A tryptophan sits on a loop near the start of the target chain, offering a broad, flat ring at one side of a site otherwise built largely from a helix and a strand. The target is the DAL5 allantoate ureidosuccinate permease of the Fusarium fujikuroi species complex, or possibly one domain of it, and the binder is a 63-residue minibinder. All the structures and outcomes here were computed, and none was measured in an assay.

Target sequence: MSAPPSSDTPWSLNNKTAIVTGGSRGIGQAISIHLARKGLTKLAITYASNIKAAEETLKRCQELGVEQAIAIKADALDPQFGPKTIAEVVKRLDTTVVDILVNNAVLEDEVAEIAVGAERDRDG

Starting binder: MSRRRRLLEVIIRFGDDDVLLEFVARSDSDDGRVSYKSKDIPPDEYRKMLRLLRELADIFRRN

Backbone model:
Amino acid sequence: MSAPPSSDTPWSLNNKTAIVTGGSRGIGQAISIHLARKGLTKLAITYASNIKAAEETLKRCQELGVEQAIAIKADALDPQFGPKTIAEVVKRLDTTVVDILVNNAVLEDEVAEIAVGAERDRDG
Amino acid sequence: MSRRRRLLEVIIRFGDDDVLLEFVARSDSDDGRVSYKSKDIPPDEYRKMLRLLRELADIFRRN
């Protein structure tokens, strides 16, 4: 009687791992929840100072089906932030693959150099 | 409008071929669509990933 709406998993993020920077609140939280609704299996979020907000994001995502969710405290002034985050993801989520990286930067001027290489589209 | 510039960068690795799909959206522009991809993405999967990117961009713009 139930009408399965689609194939097994119409285009879910099942078996995918994502990192969302700044995921404890605001845009990062909304994106994390959206990925969870799409069936994401493993999630890492970063936060600067508010661990309680980060835990709320993780709990919500886990309620939506994320099997493993972690929060990583990040210092945005640390030039080793990227490598350290990857290392924690590999270790704590027990994975060697990160399928989706969402870099959610809130910068005051043109200091969003993390996105500079993203405009190297050669063919468009 | 806010003086802070916000950037959303989404990088999706697809399959074993390290296919990279990259999207950047900026809070101070009307459209922030950028892509860099291998030519091996099946068209259906590509459309699904573009749909995901559009949904994420909408979230970014609403907040």

In the starting model, binder residues 5 to 13 ran alongside the target's D99 to L107, joined to them by backbone hydrogen bonds. The binder's helix lay against the target's helical residues I27, A30, I31, H34 and K38, and also covered that tryptophan, W11. Each step mutated the best design so far, called the reference, and was judged against it. Mutations always refer to the binder.

The K48->D substitution was predicted to be about neutral for affinity. This helix position rested against the target's W11 as either lysine or aspartate, suggesting that the contact did not depend on charge. The pose shifted, with the binder's M49 reaching W11 and its I59 leaving the target's I31. The starting design remained the reference.

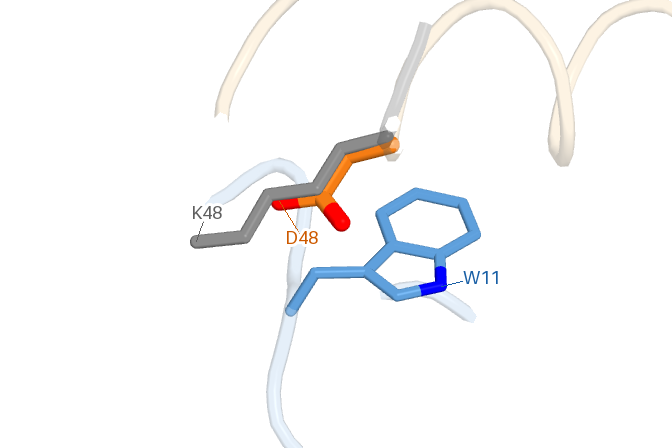
K48->D beside the target's W11, with the old binder laid onto the new pose, the old side chain gray, the new one orange and target residues blue. Here and below, any dashes link polar atoms that lie close in one sampled model; the text counts only contacts that most of the models share.

The computed binding call for R6->M, L7->H, L52->I and E55->Y together was a large loss. On the binder's first strand, R6 had lain against the target's I27 and V106, and L7 had paired with A105. On its helix, L52 had touched the target's W11, while E55 had hydrogen bonded to H34 and formed a salt bridge with K38. Tyrosine cannot supply that negative charge, but the variant had no reliable pose from which to assign blame, and it was dropped.

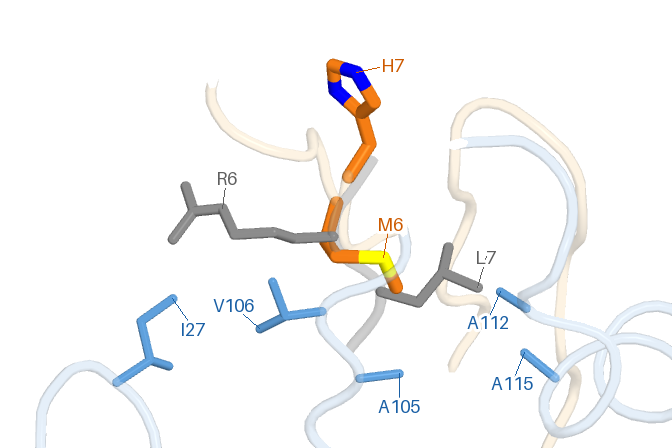
L7->H and R6->M laid onto the earlier pose, near the target's I27, A105 and V106.

For N63->H, the predicted outcome was a gain of affinity. The binder's terminal residue sat against the target's I27 both before and after. A histidine ring may cover that greasy side chain better than a small amide does, although the pose also shifted and the binder's I59 slipped off the target's I31, so the cause was uncertain. This variant became the reference.

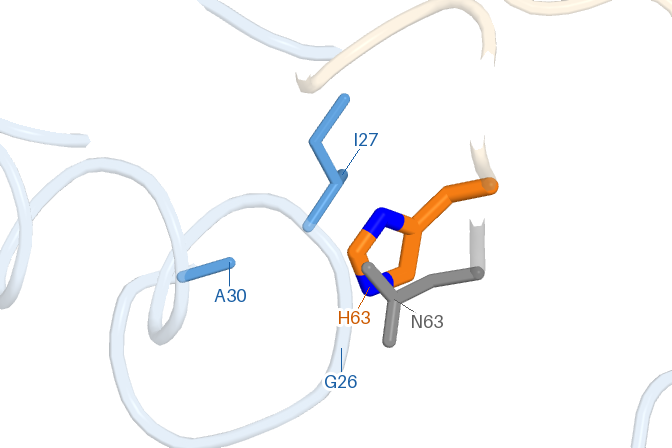
N63->H beside the target's G26, I27 and A30.

The modelled interaction of the R13->F variant gained strength over the reference. At this end of the binder's first strand, phenylalanine kept the backbone hydrogen bond to the target's D99 but lost arginine's packing against it. The contacts did not explain the gain, though phenylalanine's general preference for strands may have helped. The mutation was kept.

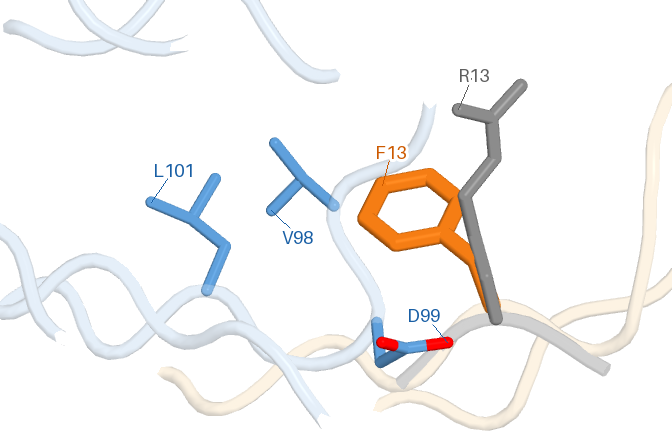
R13->F near the target's V98, D99 and L101, with the old binder laid onto the new pose.

The combination of R5->Y, V34->R, E55->M and L56->F appeared highly detrimental to predicted binding. The binder's loop residue R5 had paired with the target's L107, while V34, on its third strand, had made no steady contact. On the helix, methionine removed the charge facing the target's K38, and phenylalanine added bulk where leucine had fitted against I31 and H34. Either might have hurt, but no dependable pose emerged and the set was discarded.

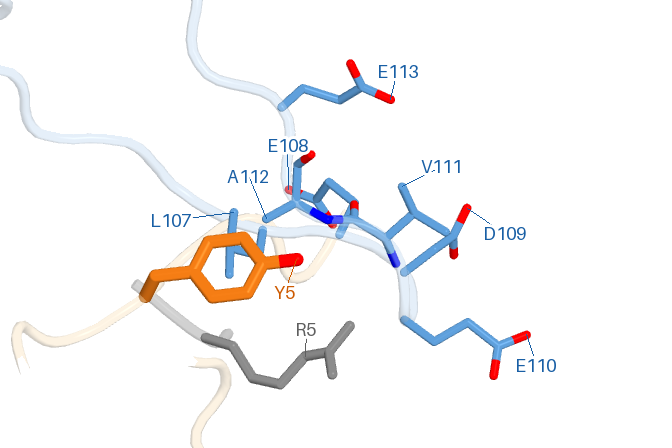
R5->Y laid onto the earlier pose, beside the target's L107 to E113.

Judged against the reference, the variant with R4->P, L7->K and K48->D had a firmer predicted hold. Proline in the opening loop only grazed the target's V106, where arginine had packed. Lysine kept the strand's backbone bond to A105 and its contact with L107, and added a salt bridge to the target's E113. D48 stayed on W11. Elsewhere, the binder's L8 reached the target's N104 and its I11 reached V116, though its E9 came near the like-charged E113.

The salt bridge was a plausible contributor, and K48->D had been neutral earlier, but this step isolated none of the mutations. All three were carried forward.

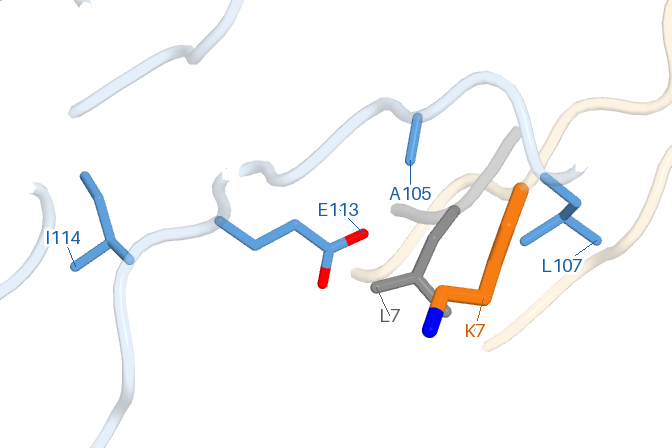
L7->K among the target's A105, L107, E113 and I114.

Together, the F14->D, D16->Q, F60->M and R62->A substitutions enhanced predicted affinity. Flexible methionine took over the helix's contact with the target's I27. Strand position 14 and helix position 62 had no steady contact before or after, and loop position 16 lost a backbone hydrogen bond to the target's R122.

The binder's E45 also lost a salt bridge to the target's K16. In exchange, its R5 gained one with E108, and its R6 and L8 settled against the target's I27 and V102, respectively. Better seating of the strand may explain the gain, and all four mutations joined the reference.

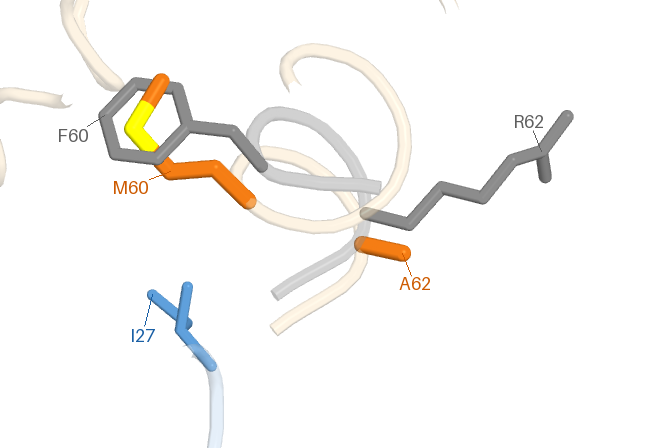
F60->M and R62->A, shown with the target's I27.

The binding call for L52->W was no real change in predicted affinity. Leucine on the binder's helix had touched the target's W11, L13 and L35, and tryptophan kept these while reaching I100. Further packing appeared around the target's W11 and D99, but the binder's R5 lost its hold on E108. The hydrophobic patch seemed to have room for a larger residue, with gains and losses perhaps cancelling. Leucine stayed.

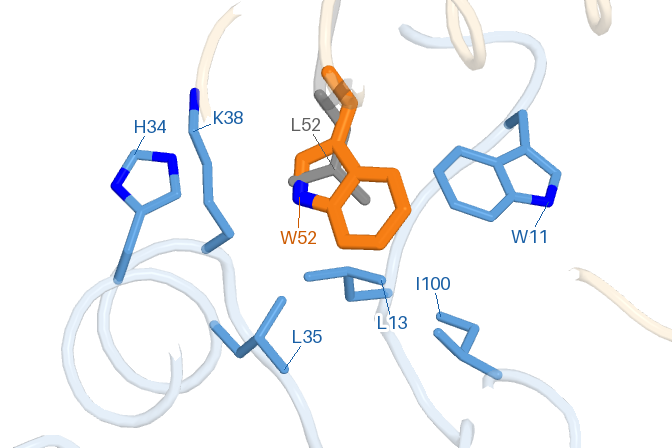
L52->W among the target's W11, L13, H34, L35, K38 and I100.

For I59->Y, the prediction was a large loss of affinity. Isoleucine on the binder's helix had nestled against the target's A30, I31 and H34, whereas tyrosine touched only A30. A long, rigid ring probably could not fit where the compact branched side chain had. The reference was unchanged.

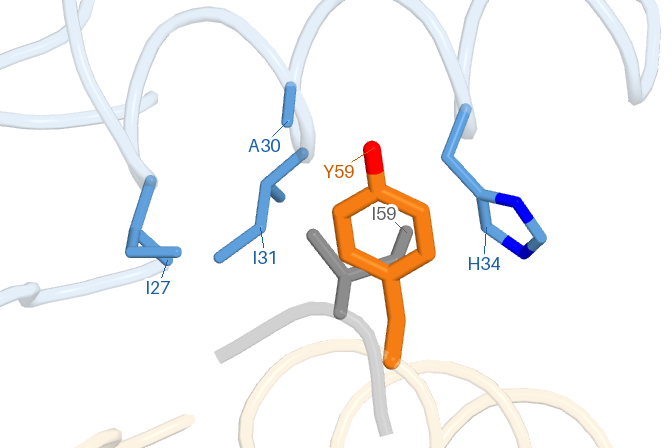
I59->Y facing the target's I27, A30, I31 and H34.

The modelled interaction of the variant with R6->A, E55->T and L56->N lost much of the reference's strength. Alanine removed most of the strand side chain lying on the target's I27 and V106. On the helix, threonine gave up the charge that paired with the target's K38, and asparagine put a polar group where leucine had met I31 and H34. With no credible pose, these possible causes could not be separated, and the variant was set aside.

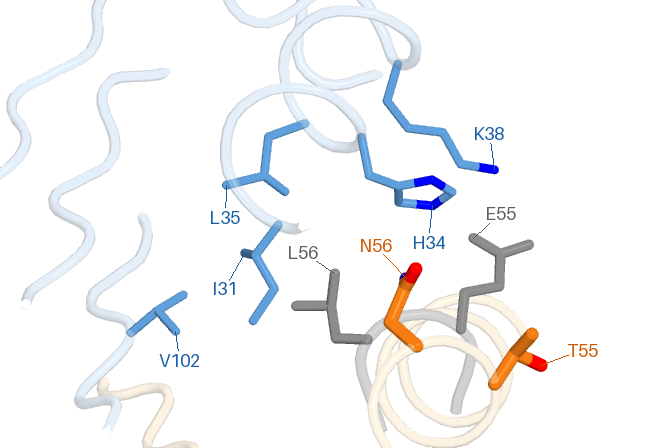
L56->N and E55->T laid onto the earlier pose, near the target's I31, H34, L35, K38 and V102.

K7->M, F13->W and L52->A together appeared very damaging to predicted binding. In a shifted pose, M7 lost the strand's contacts with the target's A105 and L107, and W13 kept the backbone bond to D99 but left V116. A52 merely brushed the target's H34, where leucine had covered W11, L13 and L35, and the binder's R5 let go of E108. Emptying the hydrophobic patch was a plausible cause, though it was not tested alone. None of these mutations was kept.

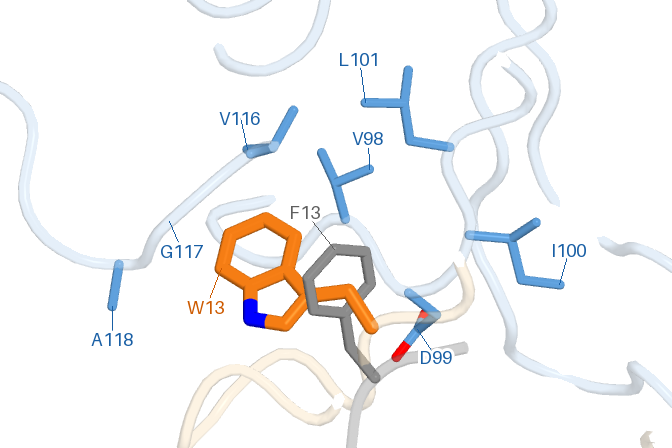
F13->W near the target's V98 to L101 and V116 to A118.

Compared with the reference, the D17->G variant's predicted hold was firmer. Aspartate on the binder's second strand had made no steady contact, and glycine only skimmed the target's V97. The new packing lay elsewhere, with the binder's I12 on the target's W11 and its D44 and E45 on P10. Glycine's backbone freedom may have let the binder settle toward that loop. This became the reference.

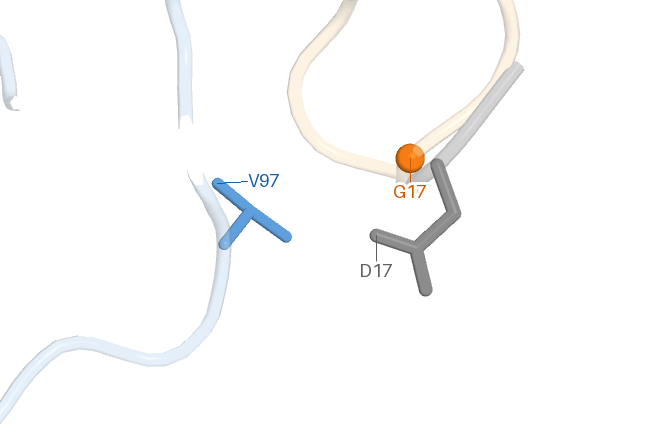
D17->G near the target's V97.

The I12->N substitution reduced predicted affinity. Isoleucine on the binder's first strand had leaned on the target's W11, while asparagine made only glancing contact with D99 and I100. The binder's D44 and E45 also came away from the tryptophan's loop. A polar amide was probably a poor replacement for hydrocarbon against the ring, and isoleucine was retained.

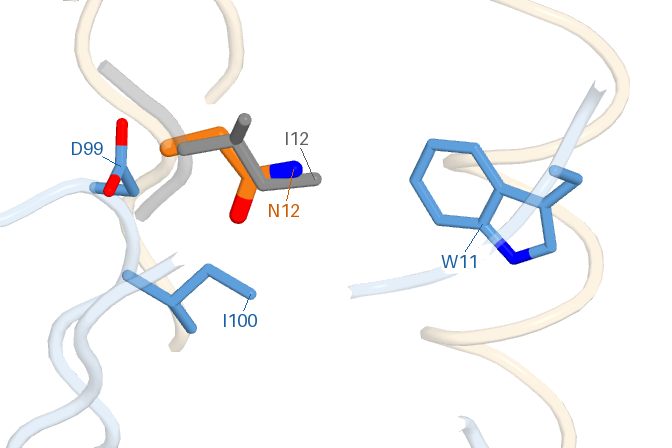
I12->N with the target's W11, D99 and I100.

The computed call for L8->Y was a large loss of binding. Leucine had pointed from the binder's first strand toward the target's I31, V102 and N104, bridging helix and strand. Tyrosine kept N104 but traded the others for I27. Although the binder's M60 gained the target's I31, its R5 and K7 lost their backbone bonds to L107 and A105. The ring seemed to pry the paired strands apart, and it was not adopted.

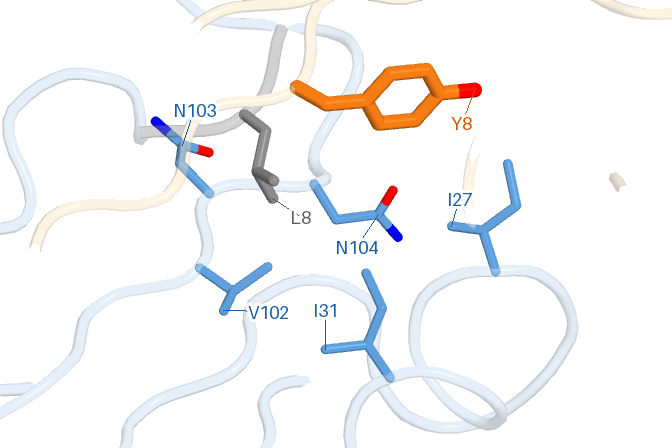
L8->Y among the target's I27, I31, V102, N103 and N104.

For R26->D, the predicted outcome was a loss of affinity. Arginine on the binder's second strand had only grazed the target's L107, and aspartate made no steady contact. Farther off, the binder's I12 left the target's W11, and its D44 and E45 left P10. Negative charge may be unwelcome near the target's acidic loop after L107, but the local contacts did not explain the result. Arginine stayed.

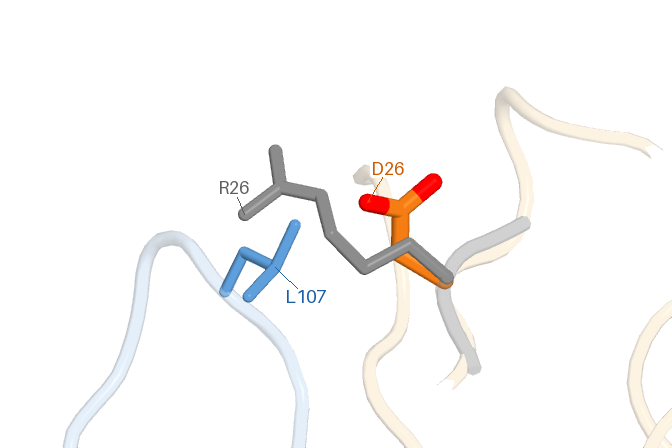
R26->D near the target's L107.

The modelled interaction of the L8->H variant was far weaker than that of the reference. Histidine hydrogen bonded to the target's N104 but gave up leucine's packing on I31 and V102. The pose shifted, bringing the binder's R51 onto the target's W11 and its M60 onto I31, while its R5 and K7 lost their backbone bond and packing, respectively, with L107. As with tyrosine, a ring with a polar group seemed ill suited to this hydrophobic space, and leucine remained.

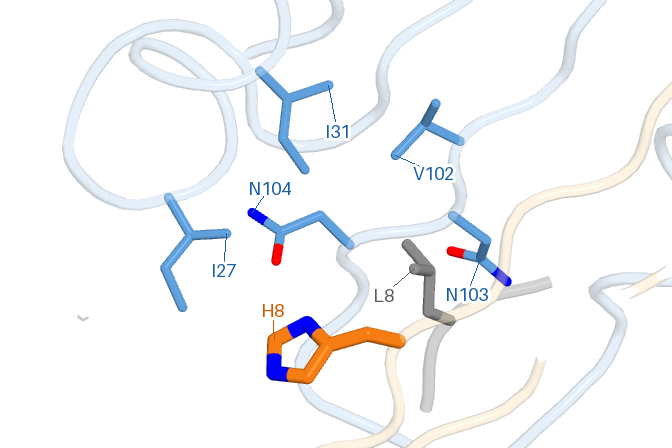
L8->H among the target's I27, I31, V102, N103 and N104.

The best design was therefore the one reached with D17->G, carrying R4->P, L7->K, R13->F, F14->D, D16->Q, D17->G, K48->D, F60->M, R62->A and N63->H. Its predicted binding was far better than that of the start, and its interface was modelled with confidence.

Final binder: MSRPRRKLEVIIFDGQGDVLLEFVARSDSDDGRVSYKSKDIPPDEYRDMLRLLRELADIMRAH

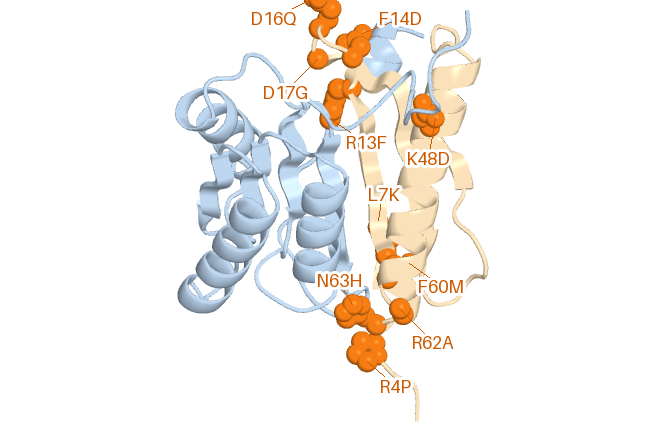
The final complex, with the target pale blue, the binder pale orange and side chains that differ from the start as orange spheres.

For this target, the predictions favor unbroken backbone pairing from binder positions 5, 7, 9, 11 and 13 to the target's L107, A105, N103, L101 and D99. They also favor compact aliphatic side chains facing the target's I31, namely leucine at 8 and isoleucine at 59, where the rings tried were costly. Around the target's W11 they favor hydrophobic cover, with isoleucine at 12 and leucine or tryptophan at 52. Histidine at 63 beside the target's I27, phenylalanine at 13 and glycine at 17 each improved the prediction alone.

The binder's E55, facing the target's H34 and K38, and its neighbor L56 look worth preserving, though they were only changed in groups. Its R5 paired with the target's E108 in the final model, whereas the salt bridge from K7 did not persist. The predictions argue against asparagine at 12, aspartate at 26, and above all polar rings in place of the aliphatic side chains at 8 and 59.